Substitutions in a minibinder against HypA

A glutamate on a helix, next to an exposed strand edge, marks this site on HypA, the hydrogenase maturation nickel metallochaperone from Pseudomonadota. A 73-residue minibinder pairs its own strands with that edge.

Target sequence: MHEQHLMQDVMRQIESVASREQAGEILRVRVWLGALSHFSAASFTEHFRRLAAGSCMQNASLELTKSEDIHHPDAQGVIIESIDVSPPVAGREDTKMTCSRSREC

Starting binder and first baseline: NLPPHRRRIYPRIIFKRLPDGALVTVEFHYRGGRLTMTVRASSPRVDRRAIRRRYARRARRFARRVRAELAAQ

Predicted complex (target, then binder):
């Protein structure tokens, strides 16, 4: 599985969590990159920006930590540690950038 | 420039590739004082019970950390 496919799964999961939490926009995503993951901070940022375009993550800032500990139990992985969100706008605003699905409420 | 009603969600999600190429996702959920763990795998060959056992202590540590951060608000 290539890094692009993994990134699609990462983005889908972040959106799913934000939707379950009734979030408006995603403002910040904090990510930990394992020392043996296939991502540098630069490569993760590039994939994130490309896939975030036109989504509820379009304006999100990205806070990355690249671990150097090859013995970490998750050294081969990536961890989404936390997400900062705005609340949904009160009332019936027609924003295109919210993570919540209107027909699924 | 920070929005006035910003909130932080603590959905720790671990993405890990196993040596055979299978993708595993471990998600910790802490909501309303309860901790749950969801394990997803791209292959039915993955032993999800073993993964749950491997992450149990880390899930409890995560919940303690989140609880402490929420209390500090």
């Amino acid at each position: 599985m290539h890094e692009q496919h993994l990134m699609q799964d990462v983005m889908r999961q972040i959106e799913s969590v934000a939707s379950r939490e009734q979030a408006g926009e995603i403002l910040r995503v904090r990510v930990w990159l394992g020392a043996l993951s296939h991502f540098s901070a630069a490569s993760f940022t590039e994939h994130f920006r490309r896939l975030a375009a036109g989504s509820c993550m379009q304006n999100a800032s990205l806070e990355l930590t690249k671990s150097e500990d090859i013995h970490h139990p998750d050294a081969q992985g990536v961890i989404i540690e936390s997400i900062d969100v705005s609340p949904p706008v009160a009332g019936r605003e027609d924003t295109k950038m919210t993570c919540s699905r209107s027909r699924e409420c | 420039n920070l929005p006035p009603h910003r909130r932080r969600i603590y959905p720790r999600i671990i993405f890990k590739r196993l040596p055979d190429g299978a993708l595993v996702t471990v998600e910790f959920h802490y909501r309303g004082g309860r901790l749950t763990m969801t394990v997803r795998a791209s292959s039915p060959r993955v032993d999800r019970r073993a993964i749950r056992r491997r992450y149990a202590r880390r899930a409890r540590r995560f919940a303690r950390r989140v609880r402490a951060e929420l209390a500090a608000q």

All structures and effects on binding here are computed from a modelled interface rather than measured. Substitutions are always in the binder.

1. R6E/I13A. The binder's loop residue Arg6 rests on target Leu27, near the like-charged Arg28; Ile13, in its second strand, touches target Gln13 and Ile80. With these substitutions, engagement is predicted to improve, and the variant becomes the baseline. Glu6 forms a salt bridge with Arg28, Ala13 keeps the backbone hydrogen bond to Ile80, and binder Arg17 gains hydrogen bonds to target His2. Turning repulsion into attraction plausibly helps, though neither substitution is tested alone.

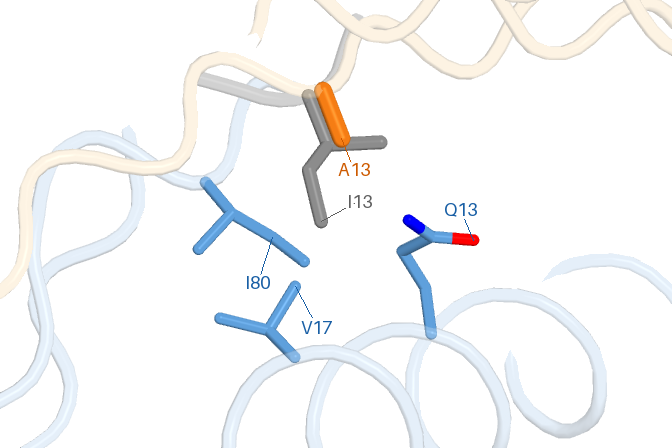
I13A beside target Gln13, Val17 and Ile80, with the old side chain gray, the new one orange and target residues blue. Here and below, any dashes link polar atoms that lie close in one sampled model; the discussion ignores those that don't recur across predictions.

2. R40E/R58F. Arg40, in the binder's fourth strand, hydrogen-bonds to target Gln13; Arg58, in its helix, touches target Pro73 and pairs with Asp74. Predicted effect on binding: a large impairment. Neither new residue holds a steady contact, and binder Arg31 loses its salt bridge to target Glu21. The lost polar links probably contribute.

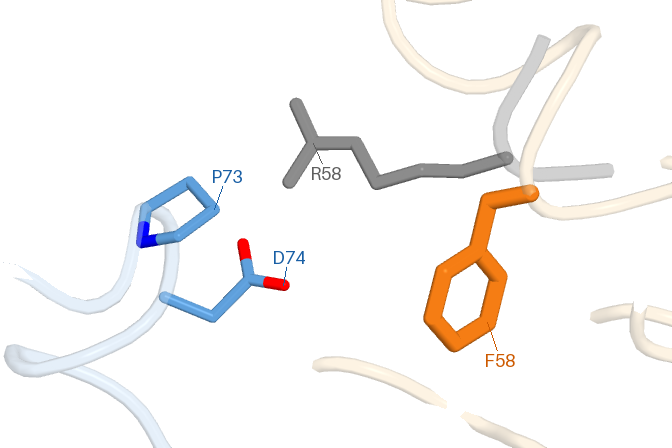
R58F with target Pro73 and Asp74.

3. R7Y/Y55H. Arg7, in the binder's first strand, grips the side chain and backbone of target Glu21 and pairs with Val85; its helix residue Tyr55 hydrogen-bonds to target Asp74. As I read the prediction, this is a loss for binding. Tyr7 keeps Val85 and reaches target Pro87 but releases Glu21, while His55 has no lasting partner. Either substitution could be responsible.

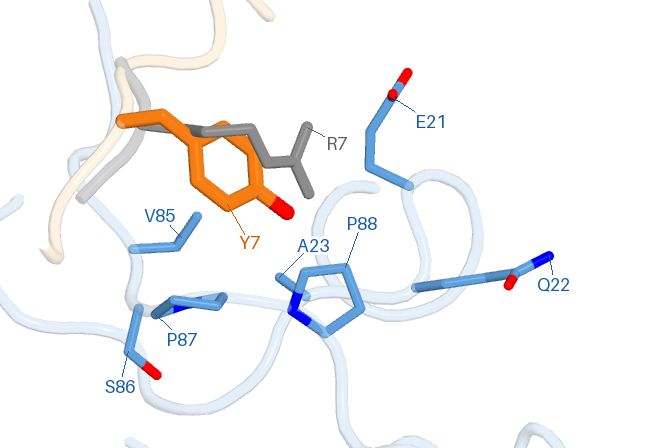
R7Y with target Glu21, Val85 and Pro87.

4. A13R/K16R. Binder Ala13 sits against target Ile80; Lys16, on the same binder strand, bonds to the backbone of target Pro73 and the charge of Asp74. Computed binding verdict: worsened. Arg13 reaches target Gln13 and Val17, but Arg16 lacks the salt bridge, and binder Ile14 also leaves Asp74. The added contacts may not repay a looser hold on that aspartate.

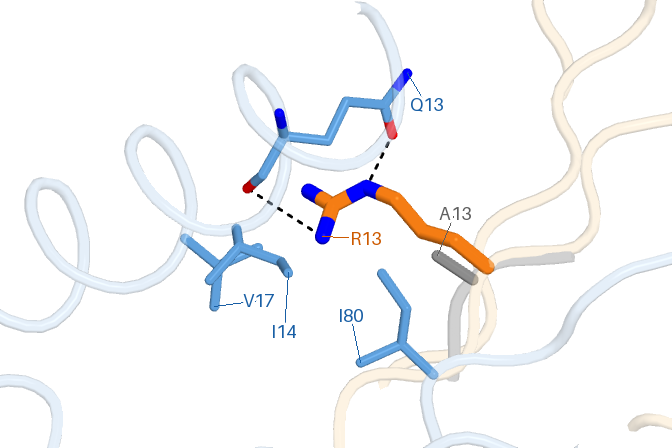
A13R with target Gln13, Val17 and Ile80.

5. E27H/R31K. In the binder's third strand, Glu27 links to target Gln13 and Arg20, and Arg31 forms a salt bridge with target Glu21. According to the model, binding is about unchanged, so the baseline stays. His27 retains a hydrogen bond to Gln13, while Lys31 only grazes Arg20. Both salt bridges appear dispensable here, perhaps because water competes for such charges.

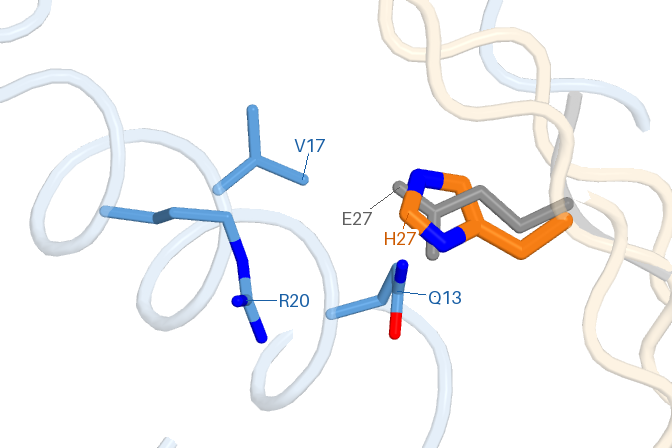
E27H with target Gln13, Val17 and Arg20.

6. F15W/R17H. In the binder's second strand, Phe15 nestles among target Leu6, Asp9, Val10, Gln13, Val78 and Ile80, and Arg17 hydrogen-bonds to target His2. With this pair in place, the design is expected to bind far worse. Trp15 adds a hydrogen bond to Asp9, and His17 touches His2 without bonding. Binder Arg12, Ala13 and Ile14 each lose a contact, suggesting that the larger ring may unsettle the strand.

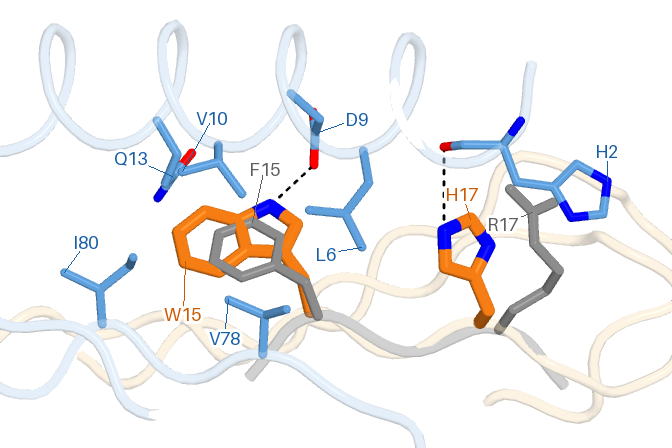
F15W/R17H with target His2, Leu6, Asp9, Val10 and Ile80.

7. R7A/H29Y. Binder Arg7 holds target Glu21 and Val85; His29, in the binder's third strand, also hydrogen-bonds to Glu21. If the binder takes on both, its predicted engagement is roughly preserved, and the baseline stays. Ala7 keeps only the backbone pairing with Val85, while Tyr29 bonds to Glu21 and leans on target Arg20. Either the arginine side chain is dispensable or the tyrosine compensates.

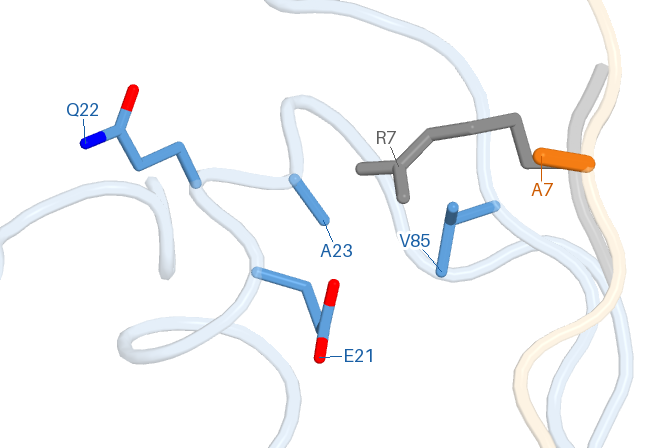
R7A with target Glu21 and Val85.

8. E6D/H29S. Binder Glu6 contacts target Leu27 and Arg28, and binder His29 bonds to target Glu21. Modelled effect on binding: a probable wash, with no change of baseline. The shorter Asp6 keeps Leu27 but loses the salt bridge, and Ser29 makes no stable contact. Neither link seems essential, so any benefit of R6E may come from removing a positive charge.

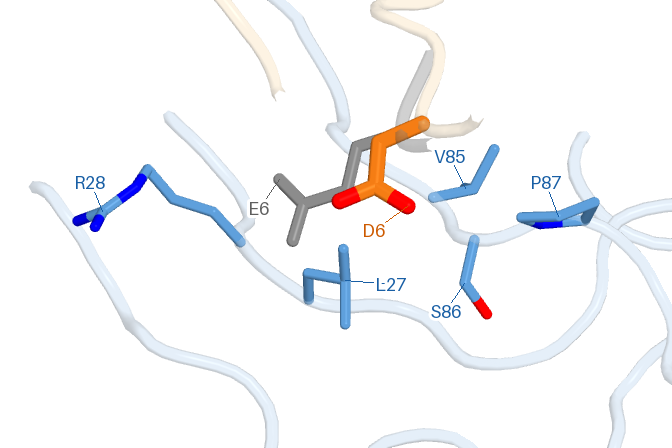
E6D with target Leu27 and Arg28.

9. I9V/I14E. Ile9, in the binder's first strand, lies against target Glu21 and Val85; Ile14, in its second, covers target Asp74 and Ile79. I read the model as showing a loss for binding. Val9 trades Val85 for target Val17, and Glu14 brings a negative charge beside Asp74. Repulsion is a likely cost, possibly compounded by the smaller valine.

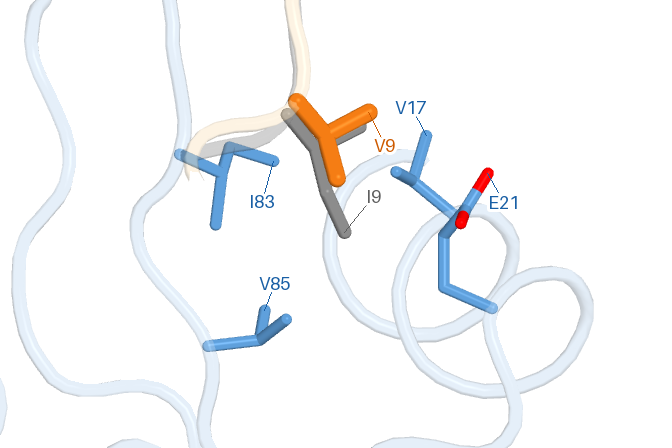
I9V with target Val17, Glu21, Ile83 and Val85.

10. I9M/I14W. The same binder isoleucines change, one from against target Glu21 and Val85, the other from over Asp74 and Ile79. Predicted binding verdict: greatly worsened. Met9 keeps its neighbours and adds packing against target Ile83, whereas Trp14 merely brushes target Val78. Lost packing at binder position 14 is the more visible cause, although methionine may share the blame.

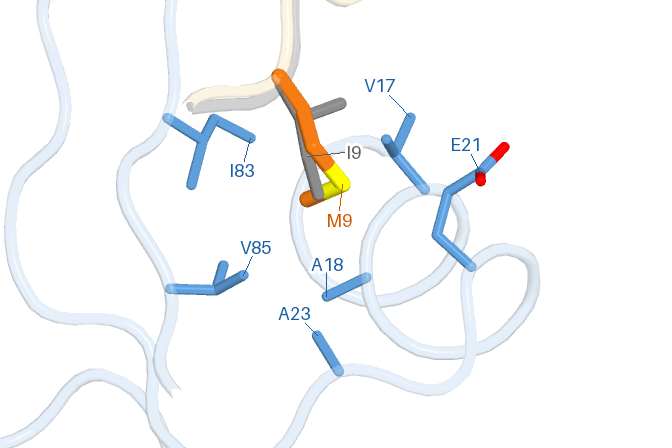
I9M with target Glu21, Ile83 and Val85.

11. L2I/R7Y. The binder's loop residue Leu2 skims target Arg28 and Asp84, while its Arg7 holds target Glu21 and Val85. According to the model, this variant decreases binding. Ile2 has no settled contact, and Tyr7 again leaves Glu21, lying along target Val85, Ser86 and Pro87. Tyrosine is the common suspect with variant 3. Since alanine is tolerated there alongside H29Y, the ring may cost more than the missing salt bridge.

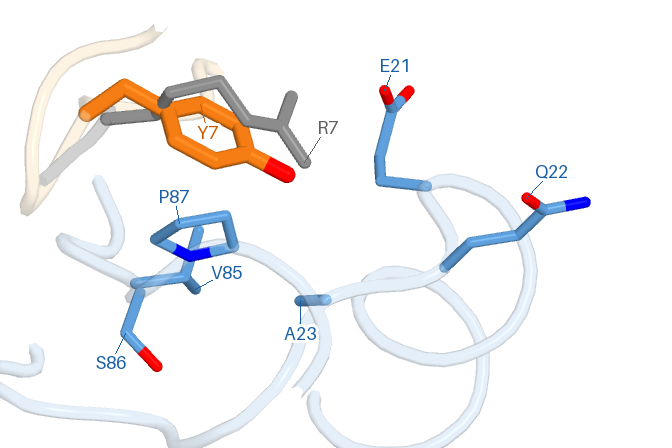
R7Y with target Glu21, Val85, Ser86 and Pro87.

12. R7L/Y55R. Binder Arg7 and Tyr55 bond to target Glu21 and Asp74, respectively. With both replaced, the design is expected to bind far worse. The model cannot place the binder reliably, so no contacts explain the result. Variant 3 also suffers from changing these positions together.

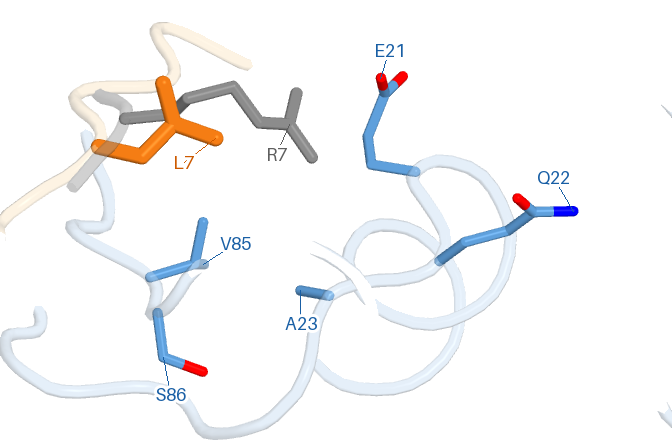
R7L with target Glu21 and Val85.

13. F15I/R17P. Binder Phe15 sits between the target's helix, around Leu6 and Val10, and its strand at Val78 and Ile80; binder Arg17 bonds to target His2. With these substitutions, predicted engagement is greatly enhanced, and the variant becomes the baseline. Ile15 touches target Leu6, Asp9, Val10 and Ile80 and keeps the backbone bond to Val78, while Pro17 rests on target Gln76. A compact branched side chain may fit better than a ring, and proline may stiffen the backbone, but their shares are unresolved.

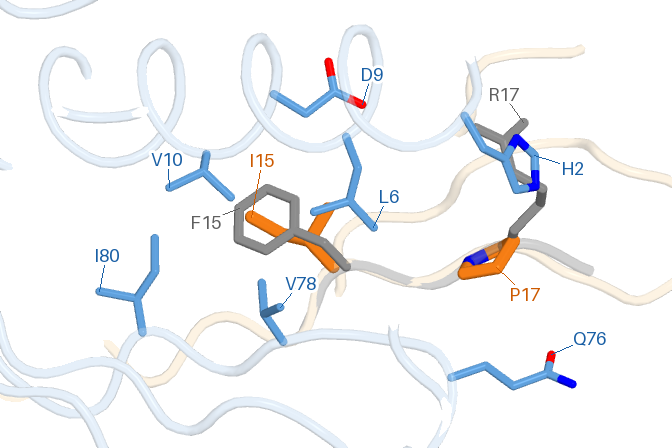
F15I/R17P with target His2, Leu6, Val10, Gln76 and Ile80.

14. L2R/P11T. Binder Leu2 lightly touches target Arg28 and Asp84; Pro11, in the binder's second strand, contacts target Val17, Ser82 and Ile83. Predicted effect on binding: an improvement, carried forward as the baseline. Arg2 finds no steady partner, Thr11 keeps Val17 and Ile83, and binder Ile9 now also reaches Val17. Threonine generally suits a strand better than proline, which could explain the gain, though it is not tested alone.

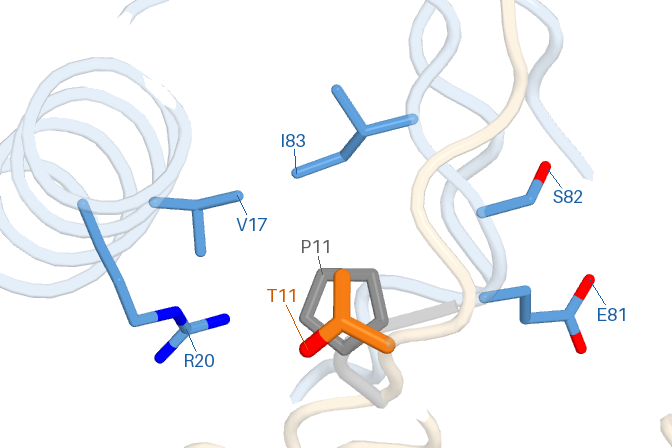
P11T with target Val17, Ser82 and Ile83.

15. R8N/E27W. Arg8, in the binder's first strand, pairs with target Asp84 near Arg28; binder Glu27 links to target Gln13 and Arg20. The way I see the prediction, binding loses. Asn8 makes only glancing contacts, and Trp27 lies on target Gln13 and Ile14 without the former polar bonds. Because variant 5 tolerates losing the Arg20 bridge, the lost Asp84 bridge or the tryptophan's bulk is a likelier cause.

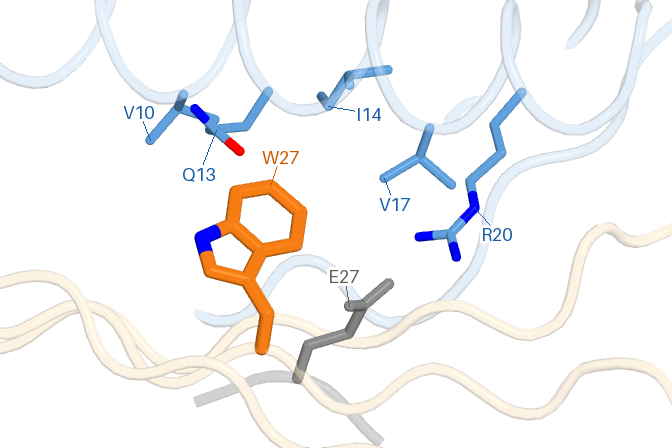
E27W with target Gln13, Ile14 and Arg20.

16. I9W/R54E. Binder Ile9 sits among target Val17, Glu21 and Val85; Arg54, in the binder's helix, just reaches target Pro73. Computed binding verdict: much worsened. No dependable arrangement of the complex emerges, so crowding by tryptophan, or repulsion between Glu54 and target Asp74, remains conjecture.

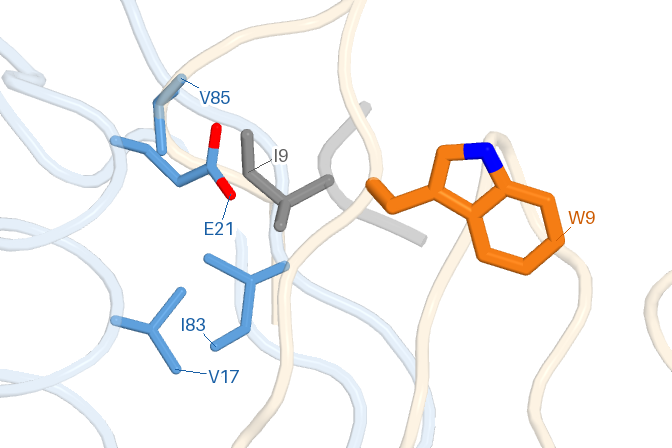
I9W laid onto the earlier design's pose, with target Val17, Glu21, Ile83 and Val85.

The best design is variant 14, which carries L2R/R6E/P11T/I13A/F15I/R17P. Its interface is confidently modelled, and it is predicted to bind far better than the start.

Final sequence: NRPPHERRIYTRAIIKPLPDGALVTVEFHYRGGRLTMTVRASSPRVDRRAIRRRYARRARRFARRVRAELAAQ

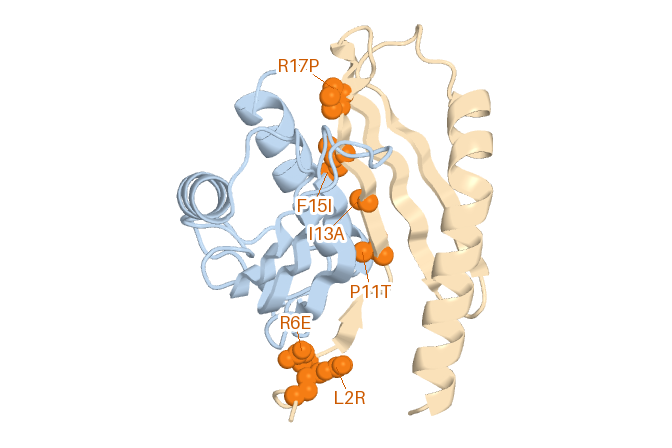
The whole final complex, with the target pale blue, the binder pale orange and side chains that differ from the start as orange spheres.

The predictions favor a binder whose positions 7, 9, 13 and 15 pair through the backbone with target Val85, Ile83, Ile80 and Val78. Along these binder strands they favor compact side chains: isoleucine at 9, 14 and 15, threonine at 11, alanine at 13 and proline at 17. Around that core, the favored binder offers Lys16, Tyr55 and Arg58 to target Asp74, Arg8 to target Asp84, Arg7 to target Glu21, and an acidic residue at 6 near target Arg28. Individual links to Glu21 and Arg20 on the target's helix look more negotiable.

These preferences are inferred from paired substitutions. With that limit, the predictions argue against tryptophan at binder positions 9, 14 and 15, tyrosine at 7, and either removing the partners of target Asp74 or placing a negative charge beside it.